# Shaping a minibinder against 3-isopropylmalate dehydratase

The target is the small subunit of 3-isopropylmalate dehydratase.

Target sequence: MPKVHVFGRDHINTDEIIPARHLTTDVEAELAKFAMEDYDKDFVRRVESGDIVVAGADFGCGSSREHAVWALRGAGVGAVIAPNFARIFYRNAINNGFLALECERVTQAFQDGDEADLDLQGGTITNKRTGEALTFVPVPQFALDVQKAGGWLEYMREQEQRNALQEAGA

Starting binder: NDEEMEEVKKFFKKKFKKIFEKNGDPESEKFFKDLMESFMENIEEYFKSGKSEEFIEIYEKYQ

Co-folded model of the target and the binder:
């Protein structure tokens, strides 16, 4: 059962998610060691695979660096849930198959360490301690399909393979 | 090289447009356009950093 890590401040920026001093590598596993370092230096020691980050509004503001998405994904974060996201972070997340979910009140509904039940198809996140279910903004099915494929590049590869088979079958 | 990058971008832009056509929702046109432009910028960055091989492979296979 994923645990929730609450970072309740609005405007957590990409320098806080992955500090510029670590951008000497594009290797996801190396970036992951420093995920959220300039917000919570101990986060990478606590996070477990599939855990959920709950954050304040405008998460991922600042520079457009894709490394912020890679660092969070590499650390094992299964989704970030916030009232909204900086536009560039949100697009980078979708393109990389990383879940960025828009949900009002999410920071008020969870305490750090709470367990959550995330239902992507049903559009809800449920706090296991309180039983409270919040509805997040529906994710377009194509974005869920991109997430399942592991990112937009993998999704496009699968689409092209399917199109080639259909043309041969015609 | 720059010529190869532009051909790869053109290919992927065409595929983005096909996906938008299938969804057929005029209200989402801006969303798909913004996502497409972000993906094109990522391709450019990958060519500049020597990480273009996977994009080129898909382009060459399915062009």
């Amino acid at each position: 059962m994923p645990k929730v890590h609450v970072f309740g401040r609005d405007h957590i920026n990409t320098d806080e998610i992955i500090p510029a001093r670590h951008l000497t590598t594009d290797v996801e596993a190396e970036l992951a060691k420093f995920a959220m370092e300039d917000y919570d230096k101990d986060f990478v020691r606590r996070v477990e695979s599939g855990d959920i980050v709950v954050a304040g509004a405008d998460f991922g503001c600042g520079s457009s660096r894709e490394h912020a998405v890679w660092a969070l994904r590499g650390a094992g974060v299964g989704a970030v849930i916030a009232p909204n996201f900086a536009r560039i972070f949100y697009r980078n997340a979708i393109n990389n198959g990383f879940l960025a979910l828009e949900c009002e009140r999410v920071t008020q509904a969870f305490q750090d360490g709470d367990e959550a039940d995330l239902d992507l198809q049903g559009g809800t996140i449920t706090n296991k301690r309180t039983g409270e279910a919040l509805t997040f903004v529906p994710v377009p099915q194509f974005a869920l399909d991109v997430q399942k494929a592991g990112g937009w590049l993998e999704y496009m590869r699968e689409q092209e393979q399917r199109n080639a088979l259909q043309e041969a079958g015609a | 090289n720059d010529e190869e990058m532009e051909e790869v971008k053109k290919f992927f832009k065409k595929k983005f447009k096909k996906i938008f056509e299938k969804n057929g929702d005029p209200e989402s046109e801006k969303f798909f356009k913004d996502l497409m432009e972000s993906f094109m910028e990522n391709i450019e960055e990958y060519f500049k950093s020597g990480k273009s091989e996977e994009f080129i492979e898909i382009y060459e296979k399915y062009q």

Every structure and binding change here is a computer prediction, not a measurement.

## Helix 1 and the surface around the target's Trp152

The first step combines F11L, F16W and Y62L, which I'd call a heavy loser for predicted binding. In the starting binder, Phe16 rests on the target's Trp152, Tyr62 lies against the target's Glu160 and Gln161, and Phe11 has no lasting contact. The variant cannot be placed reliably on the target. A tryptophan may be too bulky at position 16, but the three mutations can't be judged separately.

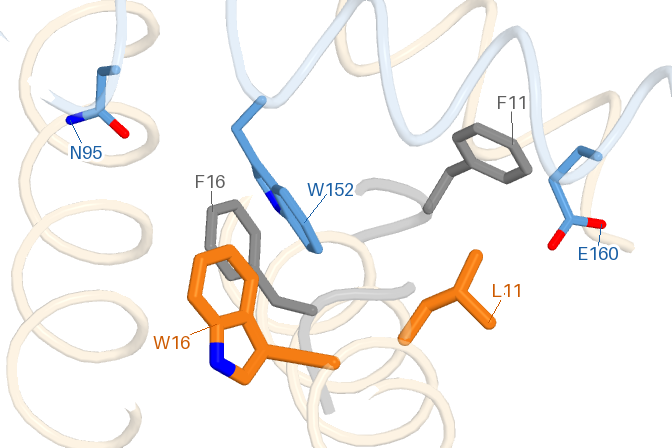
F16W and F11L, with old side chains in gray, new ones in orange, and the target's Asn95, Trp152 and Glu160 in blue. In every panel, a dashed line is a polar contact in that particular model; the text follows the consensus of the predictions, so the two can differ.

Adding F12L and K15A to the starting binder is expected to make binding much weaker. The binder's Phe12 covers the target's Leu153 and Met156, while its Lys15 touches that methionine and forms a salt bridge with the target's Glu160. Again, no dependable bound structure emerges, perhaps because the shorter side chains give up both hydrophobic surface and a charge pair.

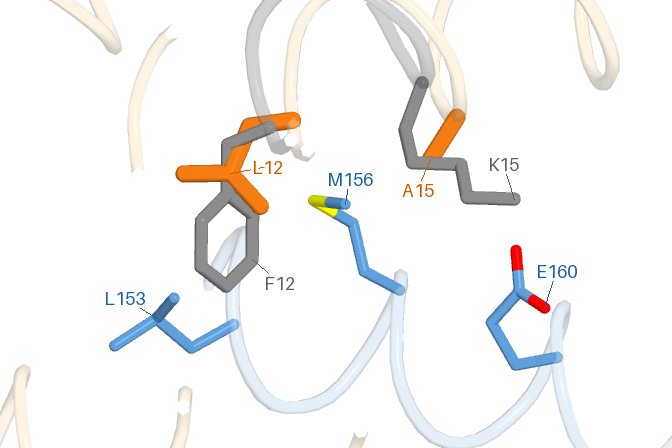
F12L and K15A beside the target's Leu153, Met156 and Glu160.

## Charge pairs and the patch around the target's Phe142

The predicted effect of D34T on target engagement is negligible, so the starting design stays. The binder's Asp34 pairs with the target's Arg87 and has a backbone hydrogen bond with its Arg91. Threonine only grazes the target's Tyr90 and Ile94, and nearby packing reshuffles, suggesting that this salt bridge is dispensable.

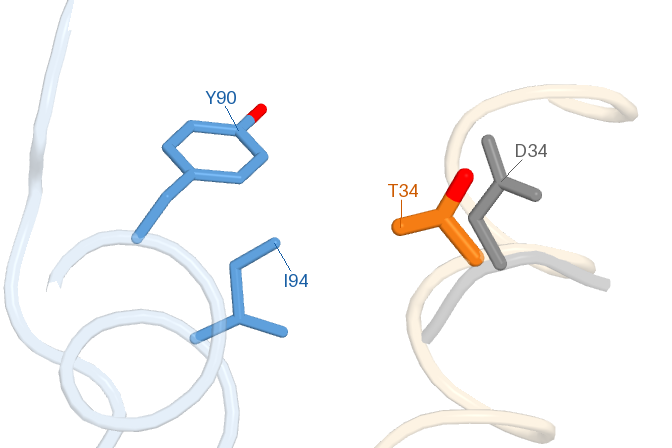
D34T near the target's Tyr90 and Ile94, with the old binder overlaid on the new pose.

I'd call N23I with E54R a winner for predicted binding, and both enter the best design so far. The binder's Asn23 has no regular partner, whereas isoleucine reaches the target's Phe142, a natural match for a hydrophobic side chain. At binder position 54, reversing the charge swaps a salt bridge with the target's Arg157 for one with its Glu66, keeping contact with its Leu153. Either mutation could account for the gain.

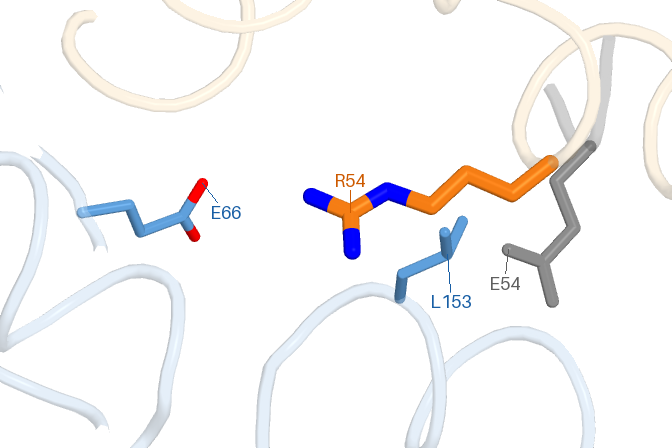
E54R with the target's Glu66 and Leu153, the old binder overlaid on the new pose.

Adding F16K and I19T to this design is predicted to weaken binding sharply. The binder's Phe16 and Ile19 both lean on the target's Trp152, and the isoleucine also meets the target's Phe142. The variant has no trustworthy placement, plausibly because a charged and a polar side chain together make poor cover for these aromatic rings.

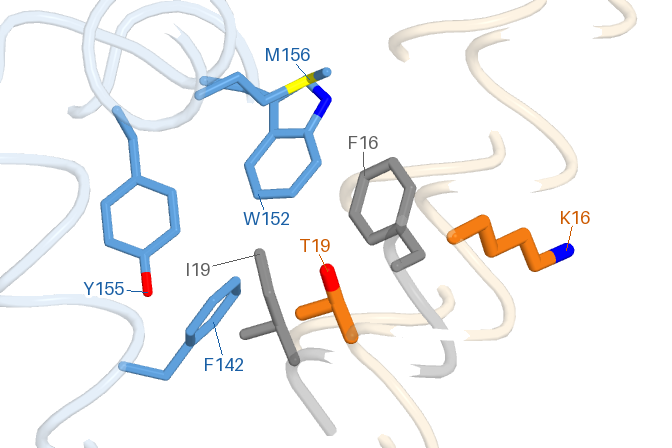
I19T and F16K with the target's Phe142, Trp152, Tyr155 and Met156.

## Helix 2 along the target's Arg91 and Asn95

With N42T, modelled engagement improves greatly, and the mutation joins the best design so far. The binder's Asn42 only skims the target's Glu66, Asn92 and Asn95, while threonine makes a hydrogen bond to Asn95. The binder's Ser38 gains a bond to the same residue, and its Lys22 gains one to the target's Asn163. A short hydroxyl side chain seems to fit this polar spot well.

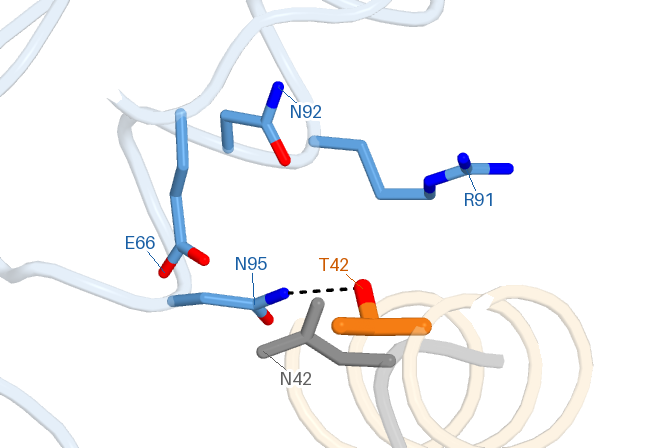
N42T among the target's Glu66, Arg91, Asn92 and Asn95.

I'd call S38L a big loser for predicted binding. The binder's Ser38 hydrogen-bonds to the target's Asn95 and to the backbone of its Arg91. Leucine lies against the target's Tyr90, Arg91 and Ile94 but makes neither bond, and the binder's Phe39 loses its backbone bond with the target's Asn95. Extra hydrophobic contact apparently cannot replace this network.

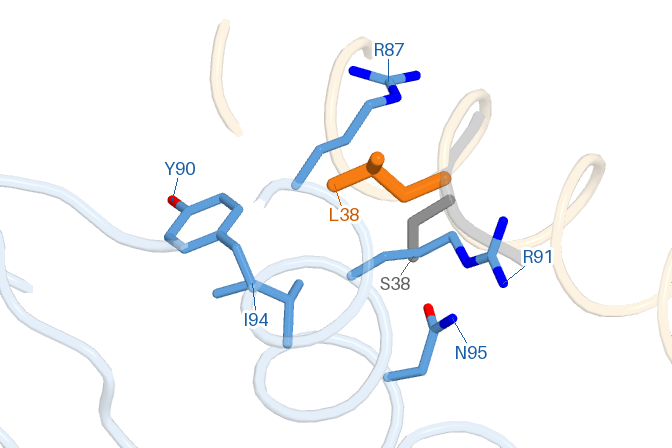
S38L with the target's Arg87, Tyr90, Arg91, Ile94 and Asn95.

Adding L35M and E45W is expected to loosen binding a great deal. Methionine at binder position 35 keeps the leucine's contacts with the target's Ile94 and Phe142 but misses its Trp152. Tryptophan at binder position 45 gives up a salt bridge with the target's Arg91 and finds no stable partner. Either loss could matter.

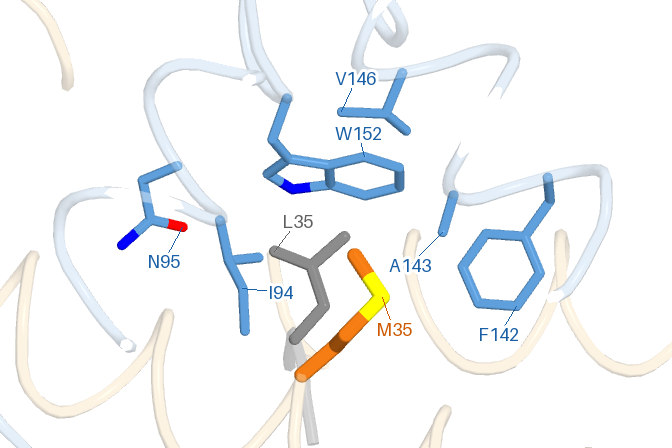
L35M facing target residues including Ile94, Phe142 and Trp152.

## The rim beside the target's Pro140 and Phe142

S28N leaves predicted engagement comparable to the best design so far and is not kept. The binder's Ser28 brushes the target's Pro140, Gln141 and Phe142. Asparagine settles against that phenylalanine and bonds to its backbone, while the binder's Tyr62 loses touch with the target's Arg157. A new hydrogen bond need not bring a net gain.

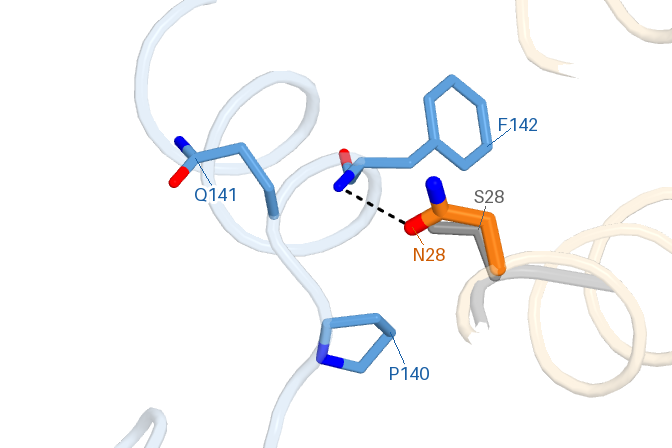
S28N beside the target's Pro140, Gln141 and Phe142.

I'd call I23L neutral for predicted binding, so isoleucine stays. Both side chains sit against the target's Phe142, which seems to accept either branching pattern.

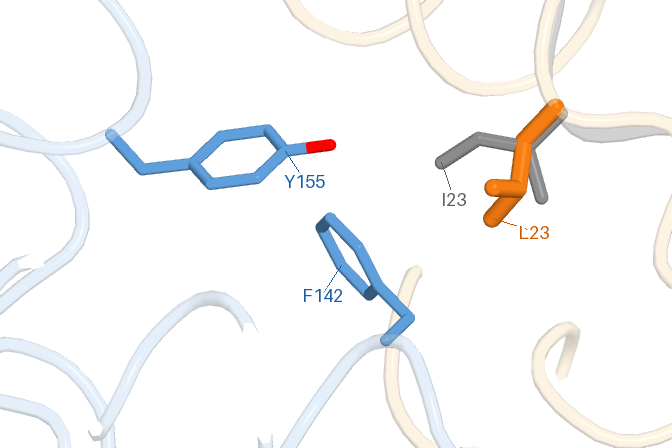
I23L with the target's Phe142 and Tyr155.

## Helix 3 against the target's Leu153

Adding F55Y is predicted to make binding much weaker. Both rings contact the target's Leu153, but elsewhere the binder's Arg54 loses its salt bridge with the target's Glu66, and the binder's Lys22 loses its hydrogen bond. The binder's Lys51 does gain a pairing with the target's Asp26. The added hydroxyl may disturb the fit, though the ring's own contacts don't explain the drop.

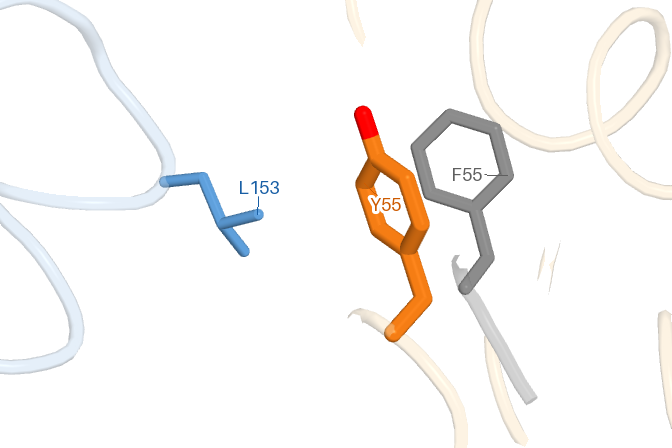
F55Y next to the target's Leu153.

The combined effect of I19T, E27S and I58F is improved predicted engagement, and all three are carried forward. Phenylalanine at binder position 58 keeps the target's Leu153 and Arg157 and adds its Met156. Threonine at binder position 19 keeps the target's Trp152 and trades its Tyr155 for Phe142, while binder position 27 still only grazes the target's Pro140.

The larger ring is a plausible source of the gain, but no variant isolates it. Since I19T is tolerated here, F16K becomes the likelier cause of the earlier drop.

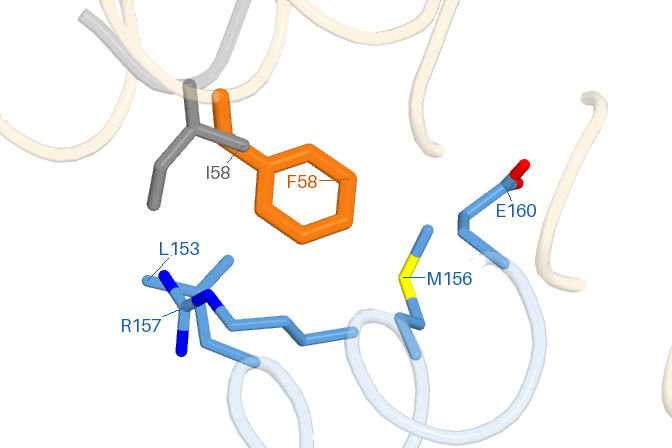
I58F with the target's Leu153, Met156, Arg157 and Glu160.

## The start of helix 2 and its neighboring loop

I'd call F31P with E45F a major loser for predicted binding. The binder's Phe31 nestles among the target's Ile94, Pro140, Phe142 and Ala143; proline, which tends to disrupt helices, holds none of them. Phenylalanine at binder position 45 merely brushes the target's Ser64, giving up a hydrogen bond to it and the salt bridge with the target's Arg91. The binder shifts on the target, and both mutations may contribute.

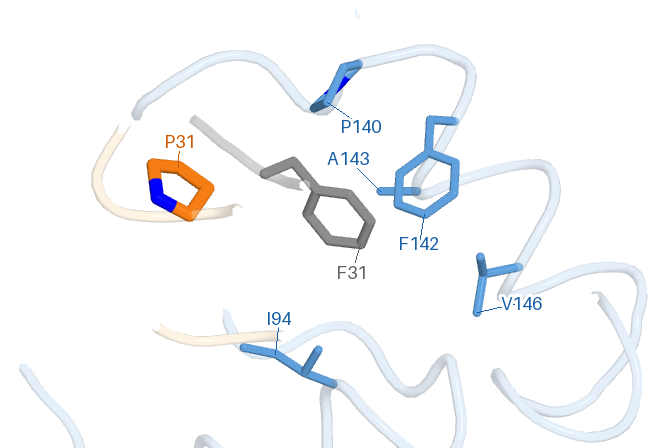
F31P with the target's Ile94, Pro140, Phe142, Ala143 and Val146.

Adding K18E and S27E is expected to leave binding about the same, and neither is kept. Binder position 18 has no steady partner with either charge, and position 27 stays at the fringe of the target's Pro140. This suggests that E27S contributes little to the earlier gain.

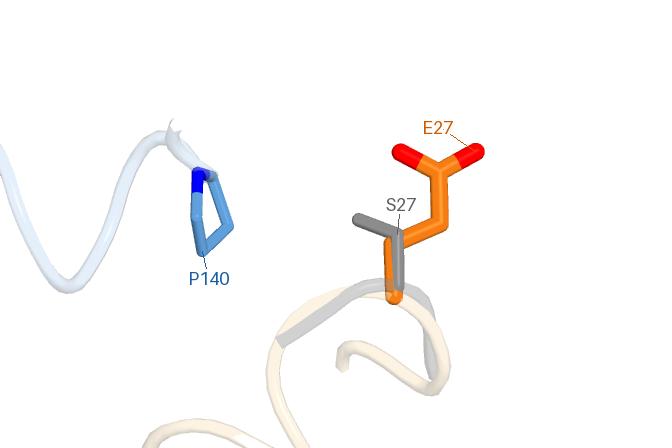
S27E near the target's Pro140.

D25S reduces modelled engagement relative to the best design so far. Neither side chain at this binder loop position has a lasting target contact, although the binder's Ser38 loses both hydrogen bonds to the target. Aspartate might help shape the loop, but the local contacts offer no explanation.

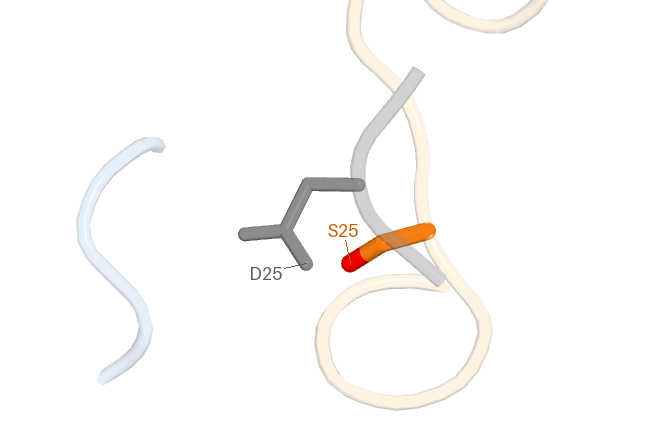
D25S, with no target residue close enough to draw.

I'd call F31Y neutral for predicted binding, and phenylalanine stays. Tyrosine keeps the contacts with the target's Ile94, Pro140, Phe142 and Ala143. The binder's Ser38 loses the same two bonds as with D25S, so their loss alone probably doesn't explain the drops with D25S or S38L.

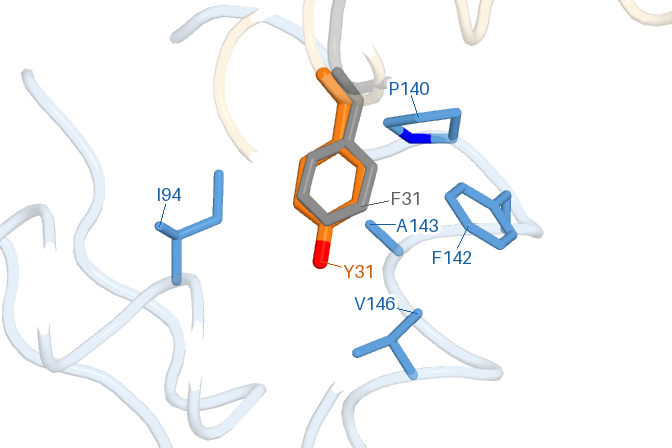
F31Y among the target's Ile94, Pro140, Phe142, Ala143 and Val146.

## The whole interface

The best design overall carries I19T, N23I, E27S, N42T, E54R and I58F. Its interface is confidently modelled, and its predicted binding is far better than the starting design's.

Final sequence: NDEEMEEVKKFFKKKFKKTFEKIGDPSSEKFFKDLMESFMETIEEYFKSGKSERFIEFYEKYQ

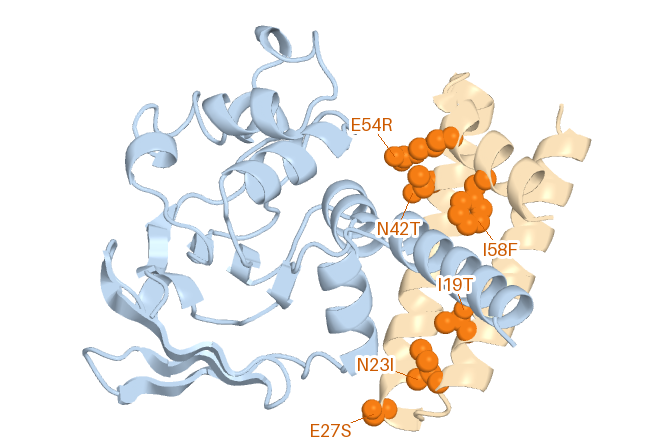
The final complex, with the target in pale blue, the binder in pale orange and the mutated side chains as orange spheres.

The predictions favor broad hydrophobic cover of this target. Phenylalanines at binder positions 12, 16 and 58 cover the target's Trp152, Leu153 and Met156. Around the target's Phe142, the binder does well with isoleucine or leucine at 23, phenylalanine or tyrosine at 31, and leucine at 35. Several of these preferences rest on mutations made together.

On the polar side, they favor small hydroxyl side chains at binder positions 38 and 42, facing the target's Arg91 and Asn95; N42T is the clearest single gain. Glutamate at binder position 45 and arginine at 54 complement the target's Arg91 and Glu66.

They argue against leucine at binder position 38, tyrosine at 55 and serine at 25. Less directly, they also discourage a charge at 16, proline at 31 and aromatic rings at 45.